Biochemist: The target is a protein kinase domain-containing protein from Phytophthora, possibly just one domain of it: MTAGVGSSLWMAPEVMMGKRYGEKADVFSLGVVISELDTHDLPYSHAKEGNSSGSGHPLPDTAVLQMVSMGKLRVRFSPFMDPGMARFVGSCVSVDPQLRPTAAEVLYYLQVATRNQHF

The starting design is a 92-residue minibinder: SLAEKIKKIGFDSKEDIKKVIEELEKEIEKIKKEIEAIKDKNSEEYKKLKKKLDIYERHRDQLEALLNHFHIESVAIELFGYLMKRILPYLQ

Predicted complex (target, then binder):
């Protein structure tokens, strides 16, 4: 299902741990996807490169997900990302689902962001 | 171009996601055939095509995840629109 692709790397910590999840899990996944679009790399590639240098063995996805669920690793953003978007996405990827915006707040933010950007 | 075909599909439904995936898969298959035809795997042409293939497959996988991973359809569709506006420049 997720072998060879980064889709498991989008999972919210509570989903990874088999806990109850709701709309806030999708909010987390959205934040990860936006960071991926910003960096043009797979999620958490910065952790895999930095931790595997000199060792010859990249971190497995399961180790990355464990660090994310513990709050020890989070998505990063390029220096070109809008600071407002970076702050918004940062709230989306909070380990605690209650700290994340609601799905409605996310949808509204994205609708405003897409109307103000010319691609 | 691929980007122009995708723009005409629209970004408003899960069906649109499926159509974009279909167009990407057609282009991915073309690139795979072009790579198979190149004899010198150290050539600049080969390296460019391998990189292009990696980019297209990555975005195809992102779109498939929108269909399969998100529980709230409206979130997935709104993200689809945002995602497409950001990736279209790379699908020349």
């Amino acid at each position: 299902m997720t072998a060879g692709v980064g889709s498991s790397l989008w999972m919210a910590p509570e989903v990874m741990m088999g806990k109850r999840y709701g709309e806030k899990a999708d909010v987390f996944s959205l934040g990860v996807v936006i960071s991926e679009l910003d960096t043009h790399d797979l999620p958490y590639s910065h952790a895999k490169e930095g931790n595997s240098s000199g060792s010859g063995h990249p971190l497995p996805d399961t180790a990355v997900l464990q660090m994310v669920s513990m709050g020890k690793l989070r998505v990063r953003f390029s220096p070109f990302m809008d600071p407002g978007m970076a702050r918004f996405v940062g709230s989306c990827v909070s380990v605690d689902p209650q700290l994340r915006p609601t799905a409605a707040e996310v949808l509204y933010y994205l609708q405003v962001a897409t109307r103000n950007q010319h691609f | 171009s691929l980007a122009e075909k995708i723009k005409k599909i629209g970004f408003d439904s899960k069906e649109d996601i499926k159509k974009v995936i279909e167009e990407l898969e057609k282009e991915i298959e073309k690139i795979k055939k072009e790579i198979e035809a190149i004899k010198d795997k150290n050539s600049e042409e080969y390296k460019k095509l391998k990189k292009k293939l990696d980019i297209y497959e990555r975005h195809r996988d992102q779109l498939e995840a929108l269909l399969n991973h998100f529980h709230i359809e409206s979130v997935a569709i709104e993200l689809f629109g945002y995602l497409m506006k950001r990736i279209l420049p790379y699908l020349q």

How does it sit on the target?

Structural biologist: It uses helices 3 and 4 and the loop between them. Helix 3 runs past target W10, E36 and H40, while loop residues F70, H71 and I72 gather around target D26. Helix 4 lays V75, L79, Y82 and L83 across a hydrophobic target surface that includes L30, V33, I34, L37, L107 and L110. All structures here are predicted, and each outcome is a computed assessment of the interface, not a measurement.

Biochemist: With that design as the reference, what do I72N and R86F do together?

Structural biologist: The variant scores below the reference. Originally, I72 rests against target E23 and hydrogen bonds to D26 through its backbone, while R86 lies against target L37 and F119. The variant has no reliable placement, so I cannot say which contacts survive or which change is responsible.

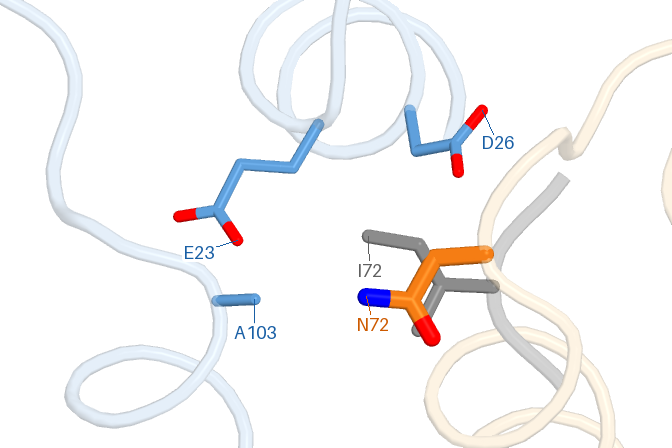
I72N beside target E23, D26 and A103, with the old side chain gray, the new one orange and target residues blue. These views use one predicted model apiece and draw its polar contacts as dashes; the text goes by what most predictions agree on, which may be fewer bonds.

Biochemist: What about F70L in the loop?

Structural biologist: It scores about level with the reference and is not kept. The phenylalanine touches target D26, S29 and L30; leucine retains the latter two. An aromatic ring appears to be dispensable here.

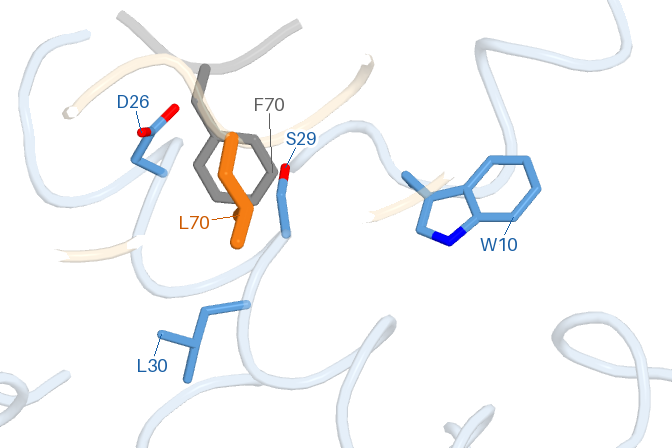
F70L with target W10, D26, S29 and L30.

Biochemist: And Y82K on helix 4?

Structural biologist: That scores below the reference. The tyrosine lies among target I34, L37, M85, L110 and T114, a largely nonpolar patch. With lysine, the binder's position becomes uncertain, plausibly because burying a charge there is costly.

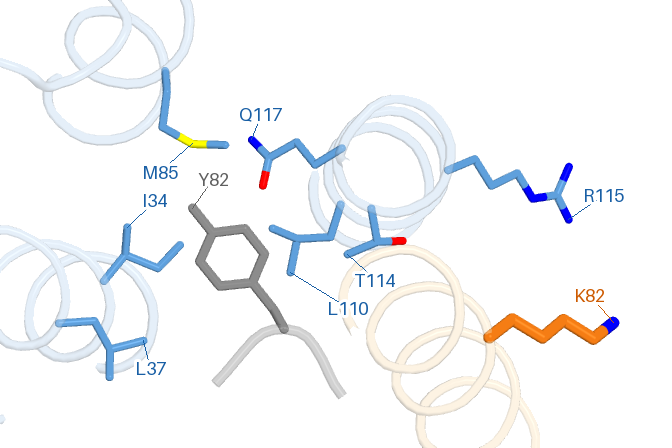
Y82K laid onto the earlier design's pose, near target I34, L37, M85 and L110.

Biochemist: Suppose the change is Y82L, along with Q62I?

Structural biologist: The pair scores much like the reference, which stays. I62 gives up glutamine's hydrogen bond to target E36, but still touches it and adds W10. L82 leaves most of tyrosine's partners, meeting only target T114 and F119. Either both changes are tolerated or one offsets the other.

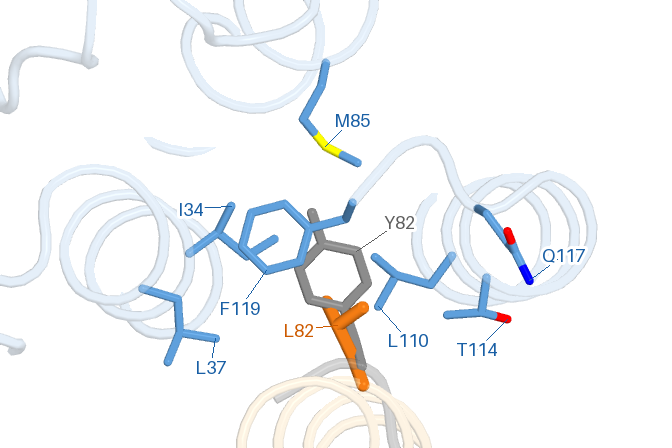
Y82L among target I34, L37, M85, L110, T114 and F119.

Biochemist: How does I72A fare with I87M?

Structural biologist: It scores below the reference, with no dependable pose. Alanine removes most of the side chain that meets target E23, whereas I87 only grazes target L37 to begin with. That makes the loop change my suspect, though the pair does not isolate it.

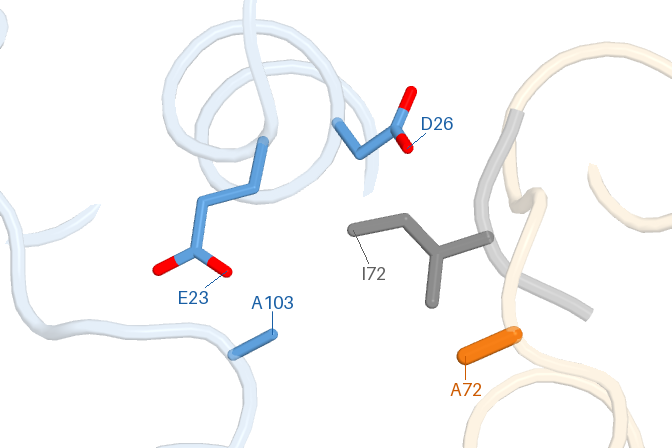
I72A near target E23, D26 and A103.

Biochemist: What happens with Q62Y, H69F and Y82Q?

Structural biologist: Together they score below the reference. They alter the residue that hydrogen bonds to target E36, the one against target W10, and the ring on the nonpolar patch. The new contacts are uncertain. Glutamine at 82 may share lysine's problem of being too polar, but the other changes could also contribute.

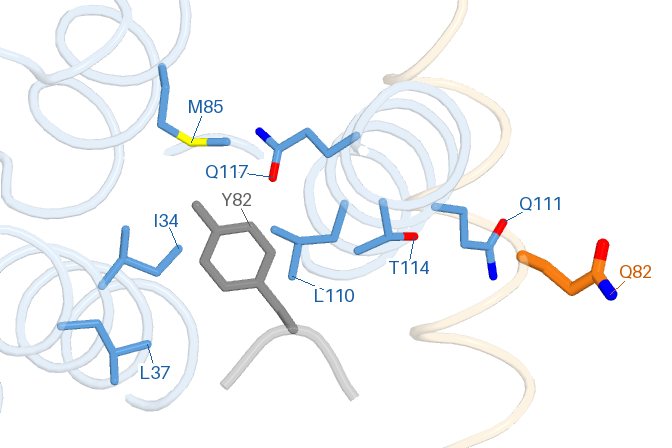
Y82Q superimposed on the earlier design's pose, with target I34, L37, M85 and L110.

Biochemist: And I72M with V75K?

Structural biologist: This also scores below the reference and cannot be placed with confidence. V75 normally touches target L107, so lysine would bring a charge to a hydrophobic contact. Methionine may also fit less neatly than branched isoleucine beside target E23.

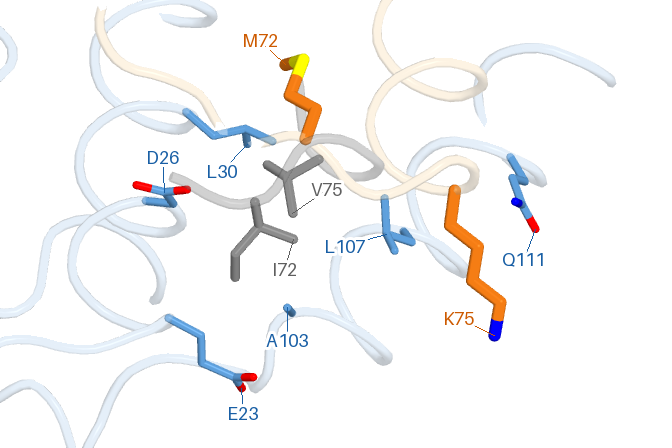
V75K and I72M laid onto the earlier design's pose, near target E23, D26, L30 and L107.

Biochemist: What does F70I do by itself?

Structural biologist: It scores above the reference and takes its place. Isoleucine keeps the contacts with target D26, S29 and L30, including the one leucine loses. Branching close to the backbone may suit this spot. Elsewhere, binder R58 gains a salt bridge to target D41 and L83 reaches target V33, while H71 stops packing against target D26 and Y82 leaves target T114. The benefit may therefore involve a wider adjustment of the fit.

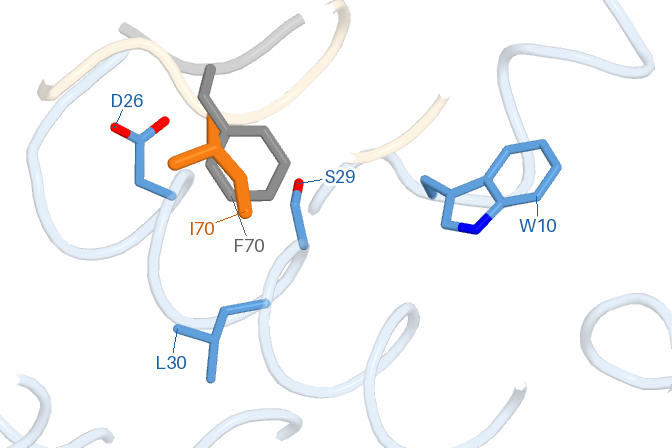
F70I against target D26, S29 and L30, with W10 nearby.

Biochemist: On that background, what about D61S and E78A?

Structural biologist: The variant scores above the reference, and both changes carry forward. Neither residue at binder position 61 makes a steady contact. E78 lies against target L107, L110 and Q111, whereas alanine touches only L110; taking a carboxylate away from those leucines may help. Binder H71 and K85 gain hydrogen bonds to target Y21 and the Q117 backbone, respectively, although the R58 salt bridge goes.

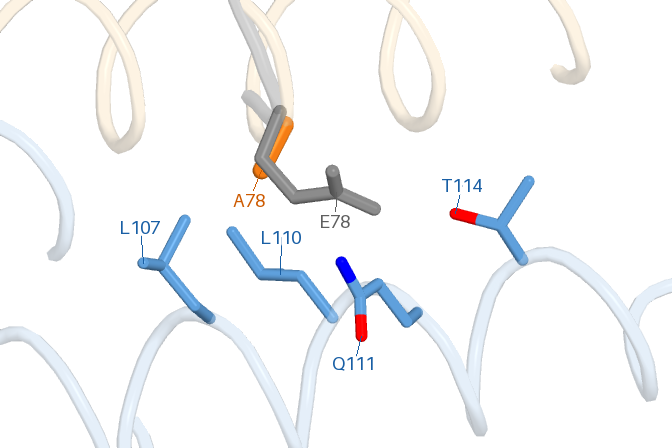
E78A facing target L107, L110, Q111 and T114.

Biochemist: How do I70L and R86Y compare?

Structural biologist: They score far below the reference. L70 loses target L30, and Y86 keeps target L37 but loses Q117. Binder L83 also slips off target V33. The single changes at 70 already favor isoleucine over leucine, though tyrosine's share of this drop is unknown.

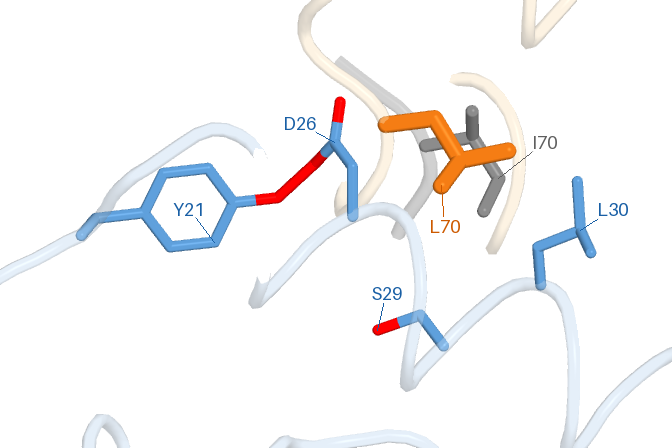
I70L with target Y21, D26, S29 and L30.

Biochemist: What about V75L and K85S, both on helix 4?

Structural biologist: This pair scores above the reference and is adopted. Valine, which by now touches only target A103, gives way to a leucine that reaches D26, L30, V106 and L107. S85 stays against target Q117 and F119 but lacks lysine's hydrogen bonds to the T114 and Q117 backbone. Fuller hydrophobic packing at 75 is a plausible explanation, but neither change appears alone.

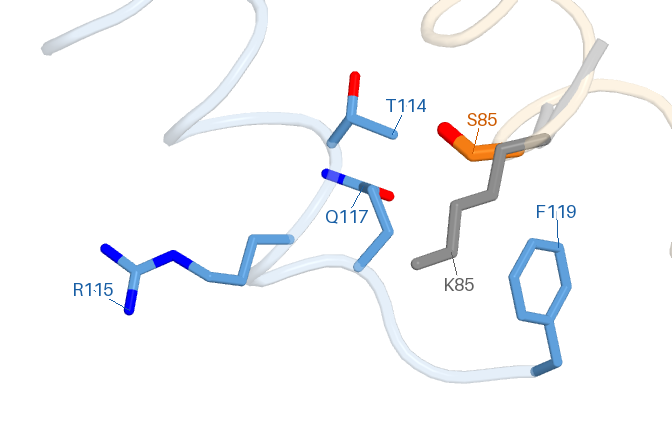
K85S near target T114, R115, Q117 and F119.

Biochemist: And arginine at both positions, L75R and S85R?

Structural biologist: That scores far below the reference, without a trustworthy pose. R75 would put a long, charged side chain where leucine nestles among target L30, V106 and L107. That looks harder to accommodate than arginine at binder position 85, which holds lysine in earlier references.

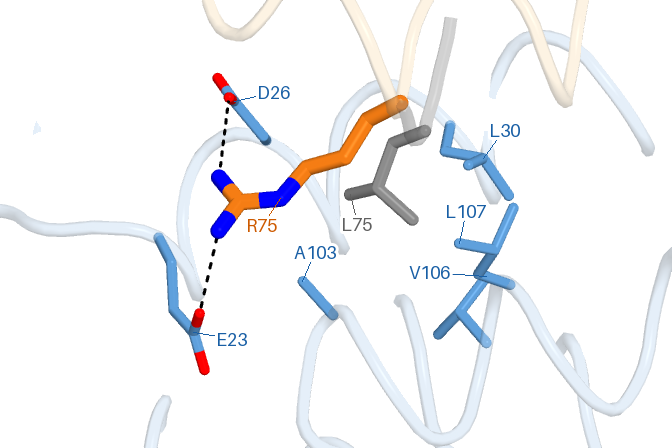
L75R amid target D26, L30, A103, V106 and L107.

Biochemist: What comes of I70K, L79F and S85D?

Structural biologist: The variant scores far below the reference, and its docking is unresolved. I70 and L79 both touch target L30, with L79 also meeting V33 and I34. Lysine could bury a charge and phenylalanine could crowd that surface, while aspartate adds a charge near target Q117 and F119. Their effects cannot be separated.

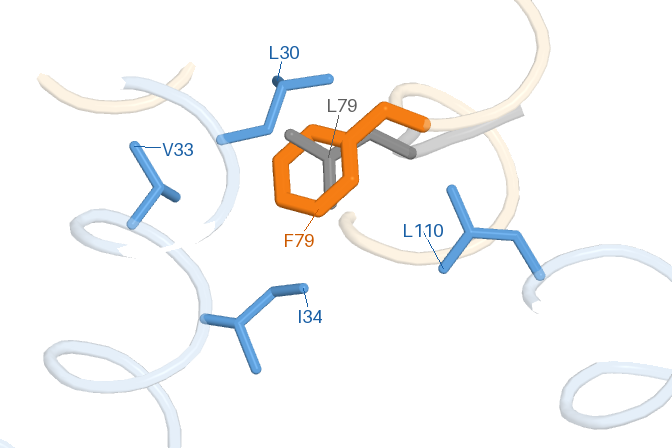
L79F beside target L30, V33, I34 and L110.

Biochemist: How about D54K on helix 3?

Structural biologist: It scores about the same as the reference, so D54 stays. Neither side chain contacts the target consistently, which probably explains why reversing the charge matters so little.

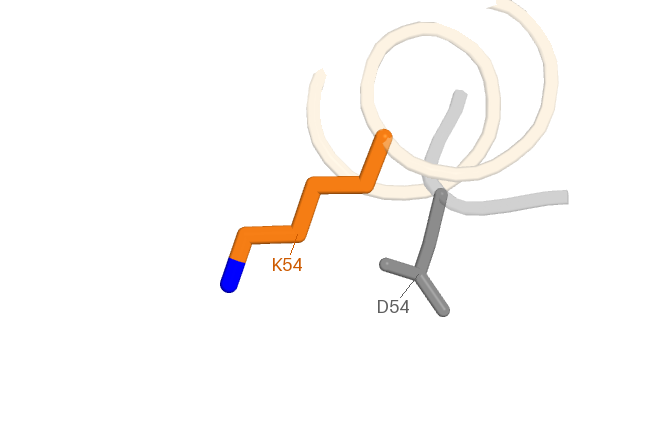
D54K, with no target residue close enough to draw.

Biochemist: What do H69L, H71Y and S85Y give?

Structural biologist: A variant that scores far below the reference. L69 still touches target S7 and W10 but cannot make histidine's hydrogen bond to the S7 backbone. Y71 keeps its backbone bond to target D26 and adds contact with Y21, while Y85 loses target F119. Binder Q62 also loses its bond to the target E36 backbone. The added packing may not repay the missing hydrogen bonds.

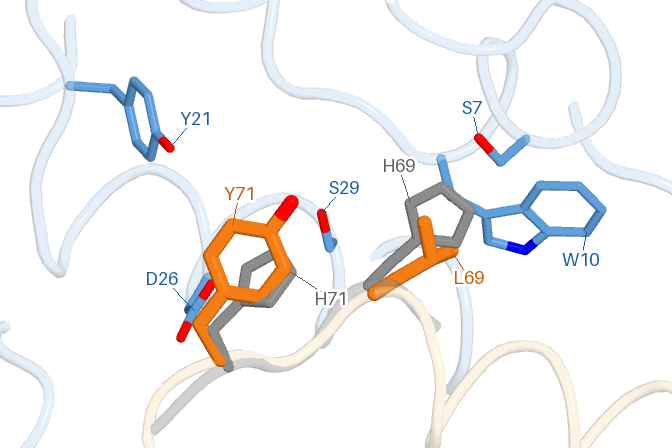
H69L and H71Y with target S7, W10, Y21 and D26.

Biochemist: And G81Q with R86S?

Structural biologist: They score on a par with the reference and are not carried forward. Binder position 81 only brushes target T114 either way. S86 gives up a salt bridge that arginine makes to target D38 in this reference, but keeps L37 and hydrogen bonds to Q117. That may be an even trade of polar contacts.

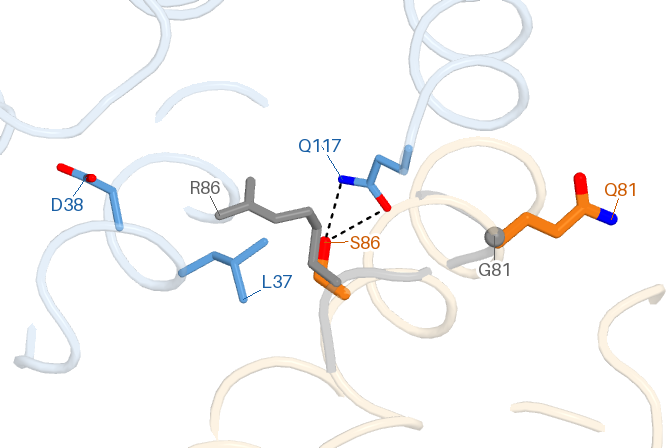
R86S and G81Q near target L37, D38 and Q117.

Biochemist: What if H71Y is paired with A65M?

Structural biologist: The result scores far below the reference. The changed residues' own contacts do not explain it: M65 touches target W10 as alanine does, and Y71 keeps the backbone bond to target D26. However, binder Q62 and H69 lose their hydrogen bonds to the target backbone at E36 and S7. Both variants with H71Y lose those bonds, which casts suspicion on it without isolating it.

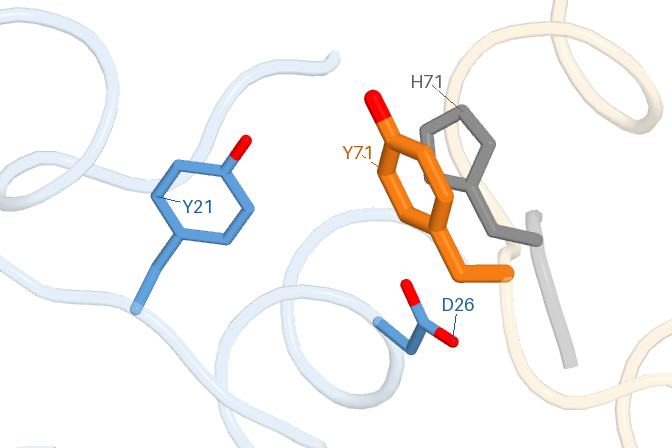
H71Y beside target Y21 and D26.

Biochemist: How do R58I, Q62A and R86Q fare?

Structural biologist: They score above the reference, and all three are kept. I58 exchanges arginine's hydrogen bond to the target H40 backbone for packing across E36, H40, D41 and L42. A62 loses its bond to target E36 and hardly reaches the surface, while Q86 retains only target L37. Nearby, binder I55 now touches target H40, H59 hydrogen bonds to it, and S61 bonds to target E36. Shorter side chains may let helix 3 settle more snugly, though the credit belongs to the set.

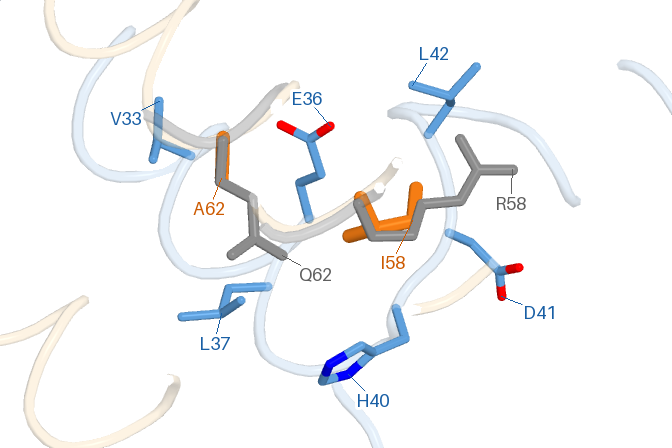
R58I and Q62A with target V33, E36, L37, H40, D41 and L42.

Biochemist: What about I72V, A78E and L79R?

Structural biologist: That combination scores far below the reference. V72 has no steady hold on target E23 or D26, and E78 touches target Q111 instead of L110. Where L79 sits among target L30, V33, I34 and L110, arginine merely skims L30 and L110. A charge in the middle of that hydrophobic surface may unseat helix and loop together.

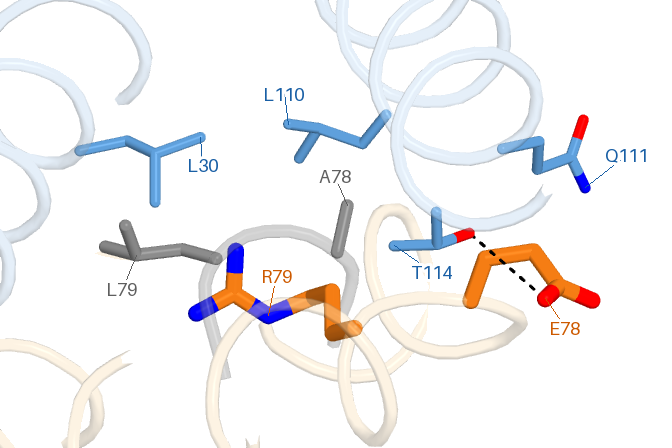
L79R and A78E, with the old binder laid onto the new pose, near target L30, L110, Q111 and T114.

Biochemist: Which design is best overall?

Structural biologist: The one carrying R58I, D61S, Q62A, F70I, V75L, E78A, K85S and R86Q. It scores far above the start, and its interface is confidently predicted. Its sequence is: SLAEKIKKIGFDSKEDIKKVIEELEKEIEKIKKEIEAIKDKNSEEYKKLKKKLDIYEIHRSALEALLNHIHIESLAIALFGYLMSQILPYLQ

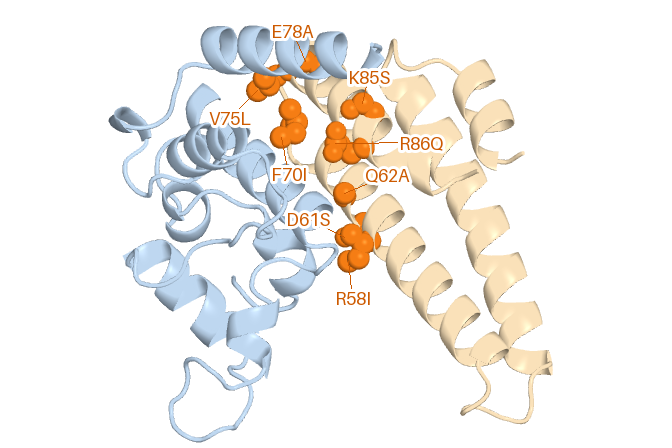
The final complex, with the target pale blue, the binder pale orange and side chains that differ from the start as orange spheres.

Biochemist: So what does this target want from a binder?

Structural biologist: The predictions favor a hydrophobic face on helix 4, with leucines at 75, 79 and 83 and tyrosine at 82 covering target L30, V33, I34, L37, L107 and L110. Alanine suits neighboring position 78, and uncharged polar residues serve at binder positions 85 and 86. In the loop, they favor isoleucine at 70, the only gain traced to a single change, and keeping H71 and I72, whose backbones hydrogen bond to target D26. On helix 3, the favored arrangement has I58 beside target H40, small residues at 61, 62 and 65, and H69 against target W10, bonded to the S7 backbone.

They argue against lysine at binder position 82 and, from combined changes, against positive charge at 70, 75 or 79, replacing I72 or H69, and aromatic substitutions at 71 or 86.